# Mutating a nanobody against AruS

The target was the response regulatory domain of AruS, a sensor histidine kinase from Pseudomonas aeruginosa.

Target sequence: EVLLVEDVALNREVAQGLLERDGHRVMLAEDAGPALALCRQRRFDLILLDMHLPGMAGLELCAGIRRQLDGLNRATPIFAFTASIQPDMVRRYFAAGMQGVLGKPLRMDELRRALGEVG

Starting nanobody: QVQLQESGGGSVQAGGSLTLSCAASGYTSNLIFVGWFRQAPGKENEGVAAILLFIPDETYADSVKGRFTISRDNAKDTVYLRMNSLKPEDTAIYYCASDLNWTSPGDDYDYWGQGTQVTVSS

The two are predicted to dock like this:
């Protein structure tokens, strides 16, 4: 099961459709508050974080998920989901404890590789 | 540098209440998280409650849910832990801890206070 955190409705629909077509169950969150609530309610196999959320950066949300005392996803793989993949930012994502970076628009070959690598 | 100072500890009877304070001083603008941790004699340090400073989100250990409330006073750079319905099992040294932004992943925290003793007697 995959948590997708994305505030743009069209992007959510496209990514959800691709994931579901590939056989994954998807839960959706529009911003950080709902995402944190879901992370207390159920454990995911992967979390995809939009790095440009309203009112916060994705790095802040990643830190929040990792530090939830009552959370179920402190060790869950988190991938950055971003329109701009820059080497300096990729290093920061991994230093923050993320396990991968996926570009927008979502490409199924890269998604399948990333999902296969995390198991 | 950031310094954290706990206060408000003491002795109470079971069922009583205490409020702990964690005052932050120094260069505090980059802090992302403040948490309360406790260590009873012979036990490992455990998280009690935490608050994210950039999103109003509070988190609690299962053992204290419904009894403890964490809050912050933005004007005073102070985080509070209100502890109600205290039990002897809550006896411990309570510490506050915090992080700078994204440079301290995992359970490593950049700053710790000196601790304040809470003793709950039957």
């Amino acid at each position: 099961e995959v948590l997708l955190v994305e505030d743009v409705a069209l992007n959510r629909e496209v990514a959800q459709g691709l994931l579901e077509r590939d056989g994954h169950r998807v839960m959706l969150a529009e911003d950080a508050g709902p995402a944190l609530a879901l992370c207390r309610q159920r454990r995911f196999d992967l979390i995809l974080l939009d790095m440009h959320l309203p009112g916060m950066a994705g790095l802040e949300l990643c830190a929040g998920i990792r530090r939830q005392l009552d959370g179920l996803n402190r060790a869950t793989p988190i991938f950055a989901f971003t329109a701009s993949i820059q080497p300096d930012m990729v290093r920061r994502y991994f230093a923050a404890g993320m396990q991968g970076v996926l570009g927008k628009p979502l490409r199924m070959d890269e998604l399948r590789r990333a999902l296969g690598e995390v198991g | 540098q950031v310094q954290l100072q706990e206060s408000g500890g003491g002795s109470v009877q079971a069922g009583g209440s205490l409020t702990l304070s964690c005052a932050a001083s120094g260069y505090t603008s980059n802090l992302i998280f403040v948490g309360w941790f406790r260590q009873a004699p012979g036990k490992e340090n455990e998280g009690v409650a935490a608050i994210l400073l950039f999103i109003p989100d509070e988190t609690y250990a299962d053992s204290v849910k419904g009894r403890f409330t964490i809050s912050r006073d933005n004007a005073k750079d102070t985080v509070y832990l209100r502890m109600n319905s205290l039990k002897p099992e809550d006896t411990a040294i309570y510490y506050c801890a915090s992080d700078l932004n994204w440079t301290s992943p995992g359970d490593d925290y950049d700053y710790w206070g000196q601790g304040t003793q809470v003793t709950v007697s039957s």

The site on the target was mostly helical, including Leu36, Arg40, Glu60, Ala63, Arg67 and Arg92, with loops contributing Met56 and Gln68 to Asp70. Numbering runs sequentially along each chain, not by an antibody scheme. All structures and binding effects here were computed, not measured.

1. F54R replaced the binder's CDR2 Phe54, which rested against target Met56 and Glu60. The binder was now predicted to bind more readily. Arg54 gave up Met56 but formed a salt bridge with Glu60, suggesting that a positive charge suited this acidic spot better than an aromatic ring. This design became the current lead.

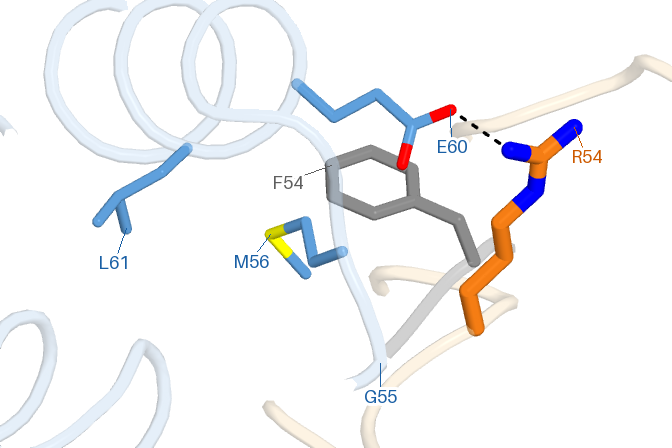
F54R near target Met56 and Glu60, with the old side chain gray, the new one orange and target residues blue. These views use one predicted model apiece and draw its polar contacts as dashes; only those that persist from model to model count as bonds in the text.

2. T59K changed CDR2 Thr59, which lay against target Gln68 and Leu69 and hydrogen-bonded to Asp70 and the backbone of Leu69 and Asp70. The binder bearing it fell far short of the current lead in the predictions. No reliable pose emerged, but a long lysine probably could not reproduce threonine's short-range hydrogen bonds.

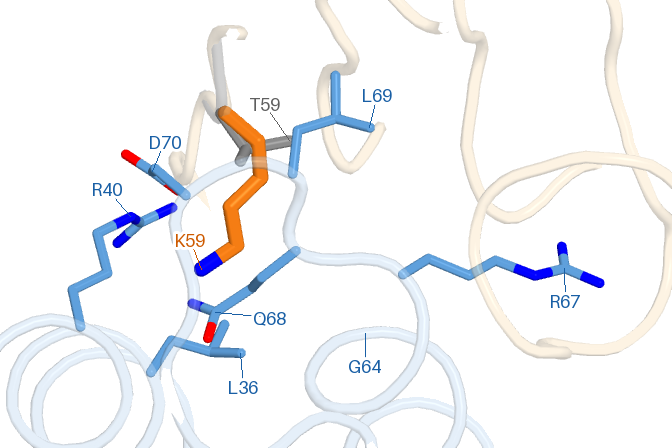
T59K, overlaid on the earlier pose, near target Gln68, Leu69 and Asp70.

3. G106S added a side chain at CDR3 Gly106, which only grazed target Arg67. Modelled binding was probably indistinguishable from the current lead's. Serine also just grazed Arg67, and a new contact between binder Pro105 and target Arg66 brought no evident benefit. Glycine stayed.

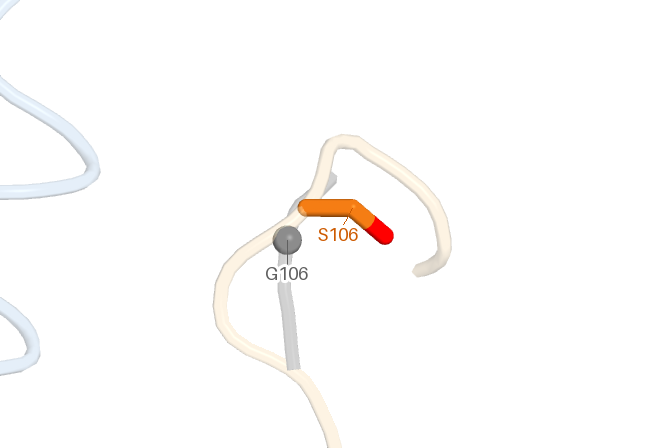
G106S, with no target residue close enough to draw.

4. T103K altered CDR3 Thr103, which brushed target Ala95. The substitution was neutral for predicted affinity and was not kept. Lysine only skimmed target Ala95 and Ala96, while binder Trp102 lost target Glu60 and binder Ser104 lost its backbone hydrogen bond to target Arg67, apparently at little cost.

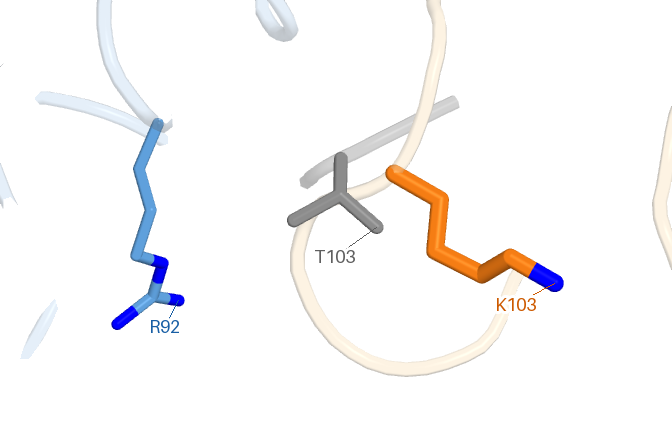
T103K near target Arg92.

5. D57F removed CDR2 Asp57, which touched target Leu36 and formed a salt bridge with Arg40. The variant's computed grip was far looser than before. It could not be placed with confidence, so the lost charge pair was a likely explanation only.

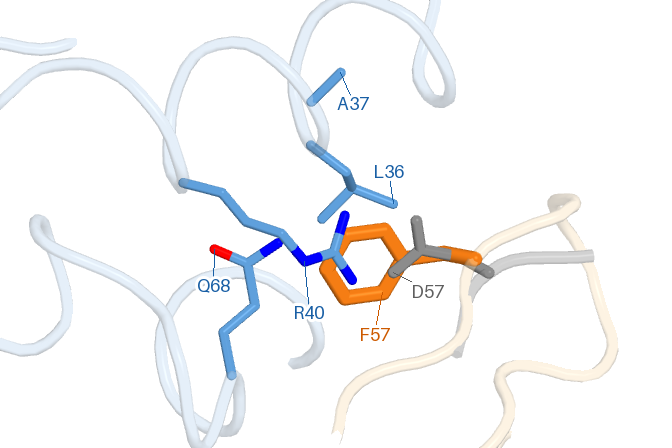
D57F, overlaid on the earlier pose, near target Leu36 and Arg40.

6. F33I+W102P+T103E changed three binder residues. CDR1 Phe33 had contacted target Ala63, Gly64 and Arg67; in CDR3, Trp102 had covered target Leu59, Glu60 and Ala63, and Thr103 had brushed target Ala95. The predicted effect on binding was favorable. Ile33, Pro102 and Glu103 met target Arg67, Ala63 and Ala95, respectively. Shedding two bulky rings may have let the loops settle better, but no mutation could be credited alone. All three were carried forward.

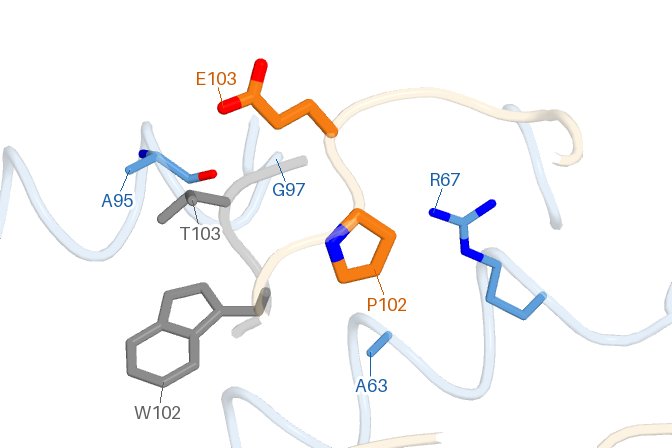
W102P+T103E near target Ala63, Arg67 and Ala95, with the old binder overlaid on the new pose.

7. P105L replaced CDR3 Pro105, which just reached target Arg74. The binder was expected to bind as before. Leucine settled against target Ala63 and Ala96, but this added nonpolar contact did not translate into a gain, and proline stayed.

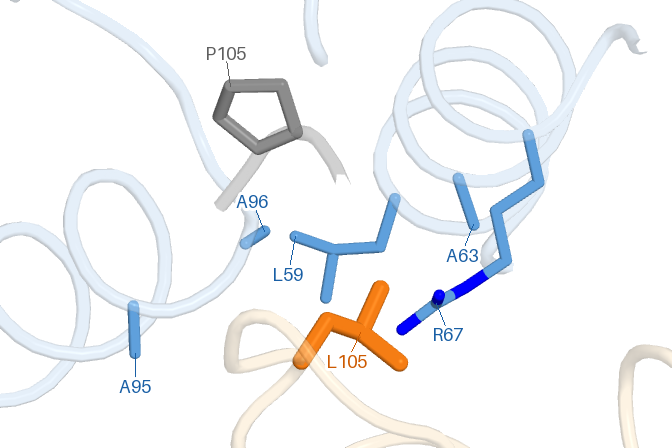
P105L near target Ala63 and Ala96, with the old binder overlaid on the new pose.

8. D57M exchanged binder Asp57, still against target Leu36 and paired with Arg40, for methionine. In the predictions, this binder greatly underperformed the current lead and had no trustworthy pose. Flexible and aromatic hydrophobic replacements had now both failed, pointing to a need for the negative charge.

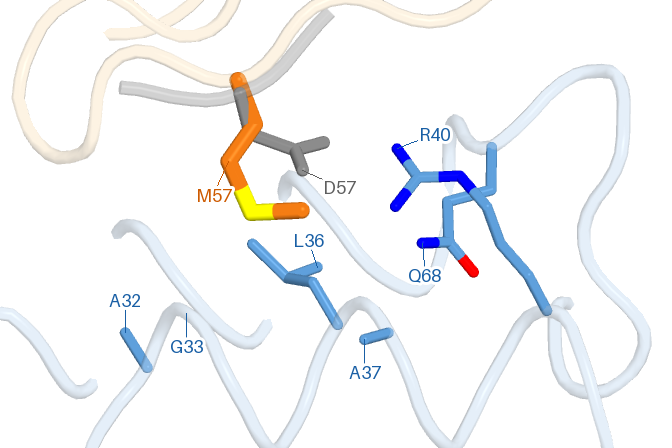
D57M, overlaid on the earlier pose, near target Leu36, Ala37 and Arg40.

9. L52T shortened CDR2 Leu52, which sat against target Gly64. Modelled binding was probably looser than the current lead's. Threonine scarcely reached target Leu36 and Gly64, while binder Ile55 shifted from target Glu60 to Met56. Glycine leaves a hollow on a helix, which the larger, nonpolar leucine presumably covered better.

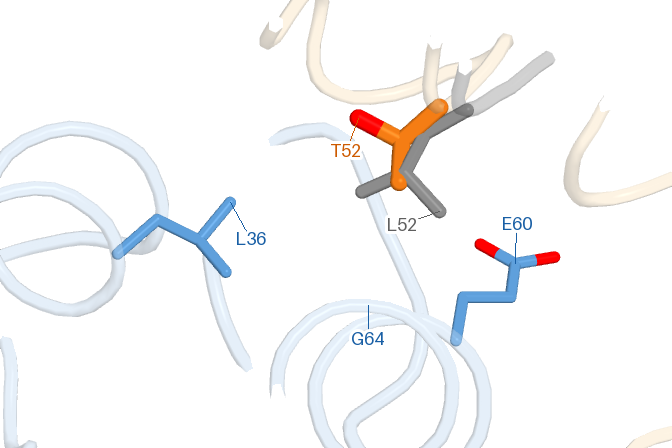
L52T near target Leu36, Glu60 and Gly64.

10. D99V replaced CDR3 Asp99, which formed a salt bridge with target Arg67. The substitution enhanced predicted affinity and joined the current lead. Valine packed against Arg67, binder Ile33 moved from that arginine to target Ala63, and binder Thr59 lost its packing against target Leu69. Burying a charge costs hydration, so nonpolar contact may have been worth more here than the salt bridge.

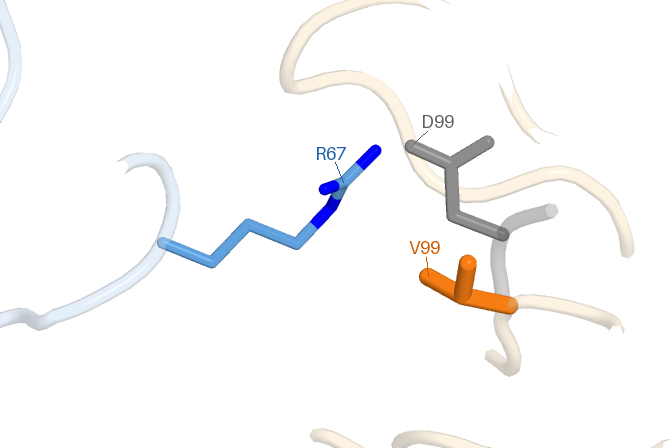
D99V beside target Arg67.

11. T59W enlarged binder Thr59, which touched target Gln68 and still hydrogen-bonded to Leu69 and Asp70. The modelled grip became far looser. Tryptophan spread across target Arg40, Gly64, Arg67, Gln68 and Leu69 but made none of those hydrogen bonds. Binder Leu52, Glu58 and Lys65 each lost a contact, and binder Asp62 approached the like-charged target Asp70. As with lysine, extra size apparently could not replace a precise polar fit.

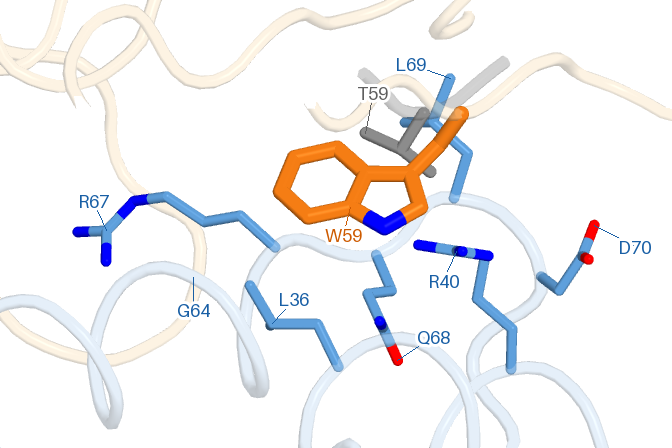
T59W near target Arg40, Gly64 and Arg67 to Asp70.

12. N101S trimmed CDR3 Asn101, which lightly touched target Glu60. The computed effect on binding was negligible, and asparagine stayed. Serine made no lasting contact, although binder Thr59 regained its packing against target Leu69. The position seemed peripheral.

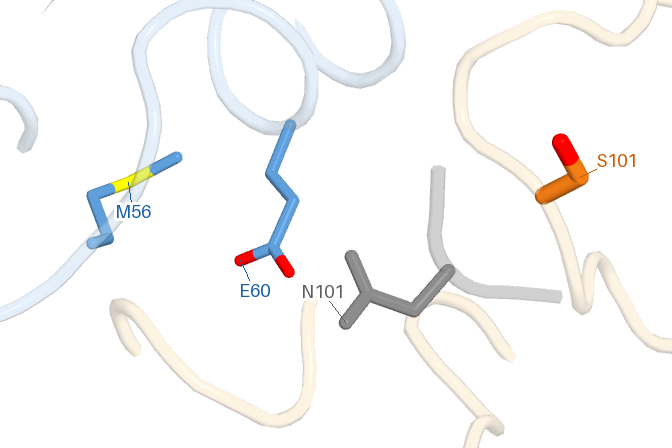
N101S near target Met56 and Glu60.

13. P56S replaced CDR2 Pro56, which had no consistent contact with the target. The binder was predicted to bind more readily and became the current lead. Serine made no steady contact either, but binder Ile33, Arg54 and Thr59 gained packing against target Arg67, Met56 and Leu69, respectively, while binder Leu52 lost target Gly64. Releasing proline's backbone constraint may have let the loop seat better.

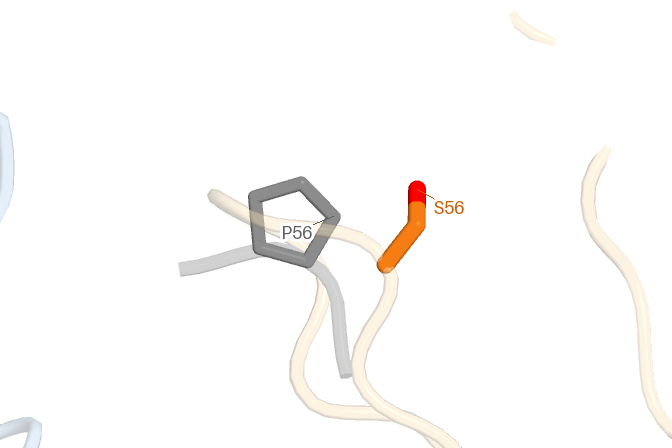
P56S, with no target residue near enough to show.

14. I55L moved the side-chain branch of CDR2 Ile55, which lay against target Ala32 and Met56. The binder bearing it performed like the current lead in the predictions. Leucine kept both contacts, suggesting that this nonpolar patch accepted either shape. Isoleucine stayed.

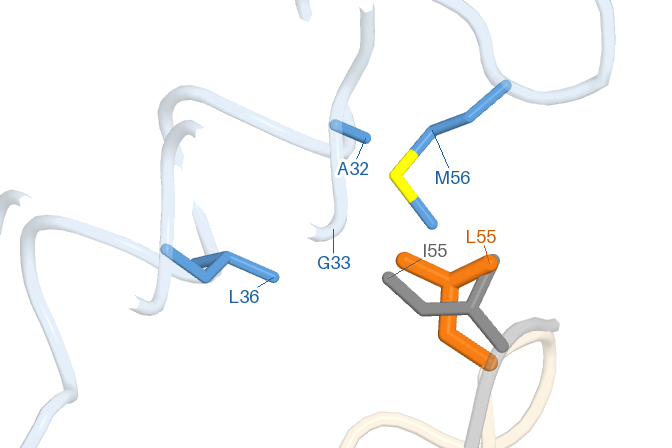
I55L near target Ala32 and Met56.

15. S104Y enlarged CDR3 Ser104, whose backbone hydrogen-bonded to target Arg67. Computed binding was probably no different from the current lead's, so serine remained. Binder Ile33 lost its contact with that arginine, but the hydrogen bond survived, presumably because it needed no particular side chain.

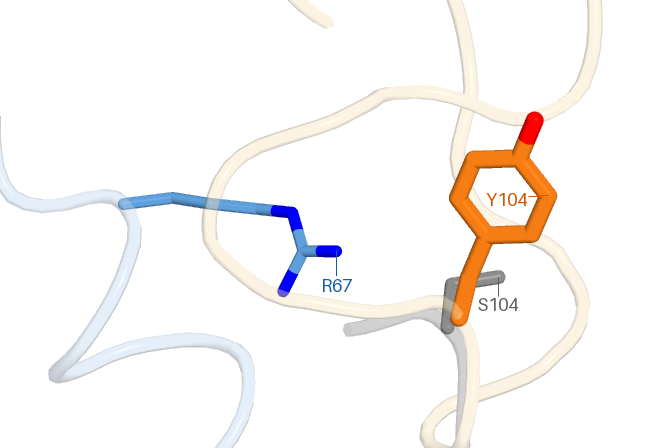
S104Y beside target Arg67.

16. P102L replaced CDR3 Pro102, which by now rested on target Leu59. The substitution left predicted affinity about the same and was not kept. Leucine reached target Glu60 as well, but binder Ser104 lost its hydrogen bond to target Arg67, perhaps an even trade.

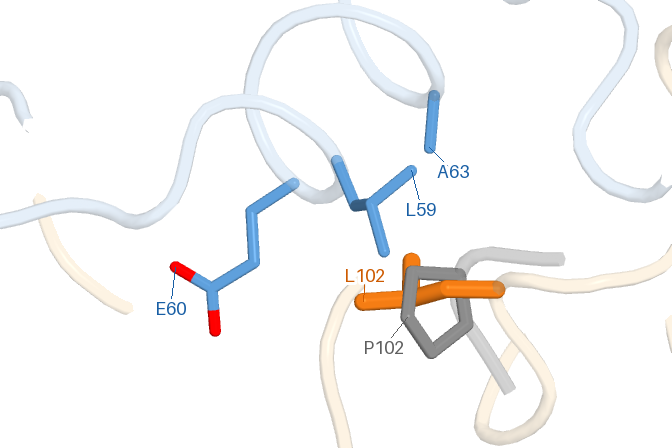
P102L near target Leu59, Glu60 and Ala63.

17. Y109H changed CDR3 Tyr109, which leaned on target Arg67. The variant's predicted grip was much looser. Histidine left Arg67 and only grazed target Arg92. Binder Glu103 lost its packing and salt bridge with Arg92, and binder Ser104 its hydrogen bond to Arg67. The larger tyrosine ring had probably helped position the whole loop.

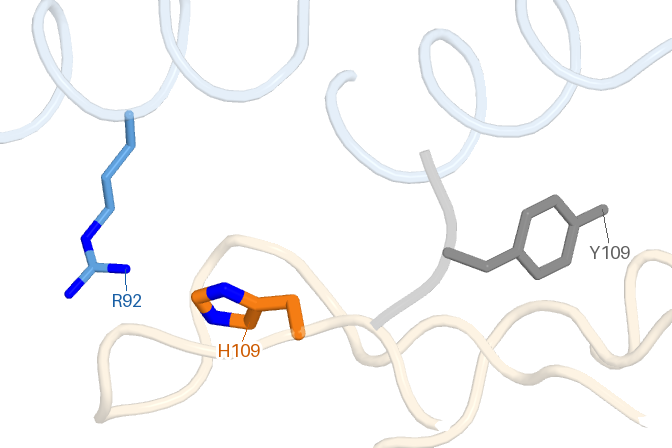
Y109H near target Arg92, with the old binder overlaid on the new pose.

18. D107Y replaced CDR3 Asp107, which skimmed target Arg66 and Arg67. The modelled effect on binding was essentially null, and aspartate stayed. Tyrosine lay against Arg66, a contact perhaps too peripheral to matter.

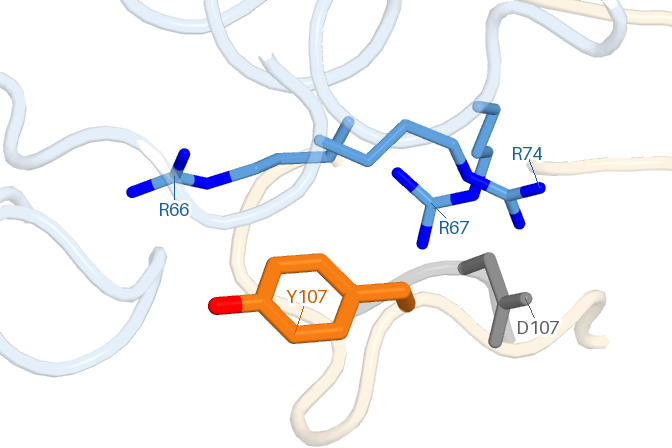
D107Y near target Arg66, Arg67 and Arg74.

The best overall was design 13, carrying F33I+F54R+P56S+D99V+W102P+T103E. It was predicted to bind far better than the starting nanobody, with moderate confidence in the modelled interface.

Final sequence: QVQLQESGGGSVQAGGSLTLSCAASGYTSNLIIVGWFRQAPGKENEGVAAILLRISDETYADSVKGRFTISRDNAKDTVYLRMNSLKPEDTAIYYCASVLNPESPGDDYDYWGQGTQVTVSS

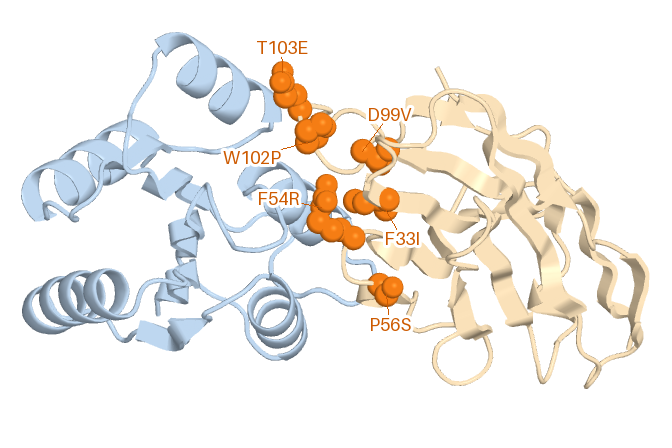
The final complex, with the target pale blue, the binder pale orange and mutated side chains as orange spheres.

The predictions favored a binder that matched this target's charges. In CDR2, that meant an acid at position 57 facing target Arg40, an arginine at 54 facing target Glu60, and a small hydrogen-bonding threonine at 59 against the target's Leu69 and Asp70. Aliphatic side chains suited positions 52 and 55, and serine was preferred to proline at 56. Binder Lys65 and Glu103 also paired with target Asp70 and Arg92, though neither pair was tested alone.

Around target Arg67, the predictions favored nonpolar packing from binder Val99 and the ring of Tyr109, alongside hydrogen bonds from the CDR3 backbone. They disfavored hydrophobic replacements at 57, long or bulky residues at 59, and smaller, more polar ones at 52 and 109. Larger side chains at binder positions 104 to 107 were tolerated but brought no predicted gain.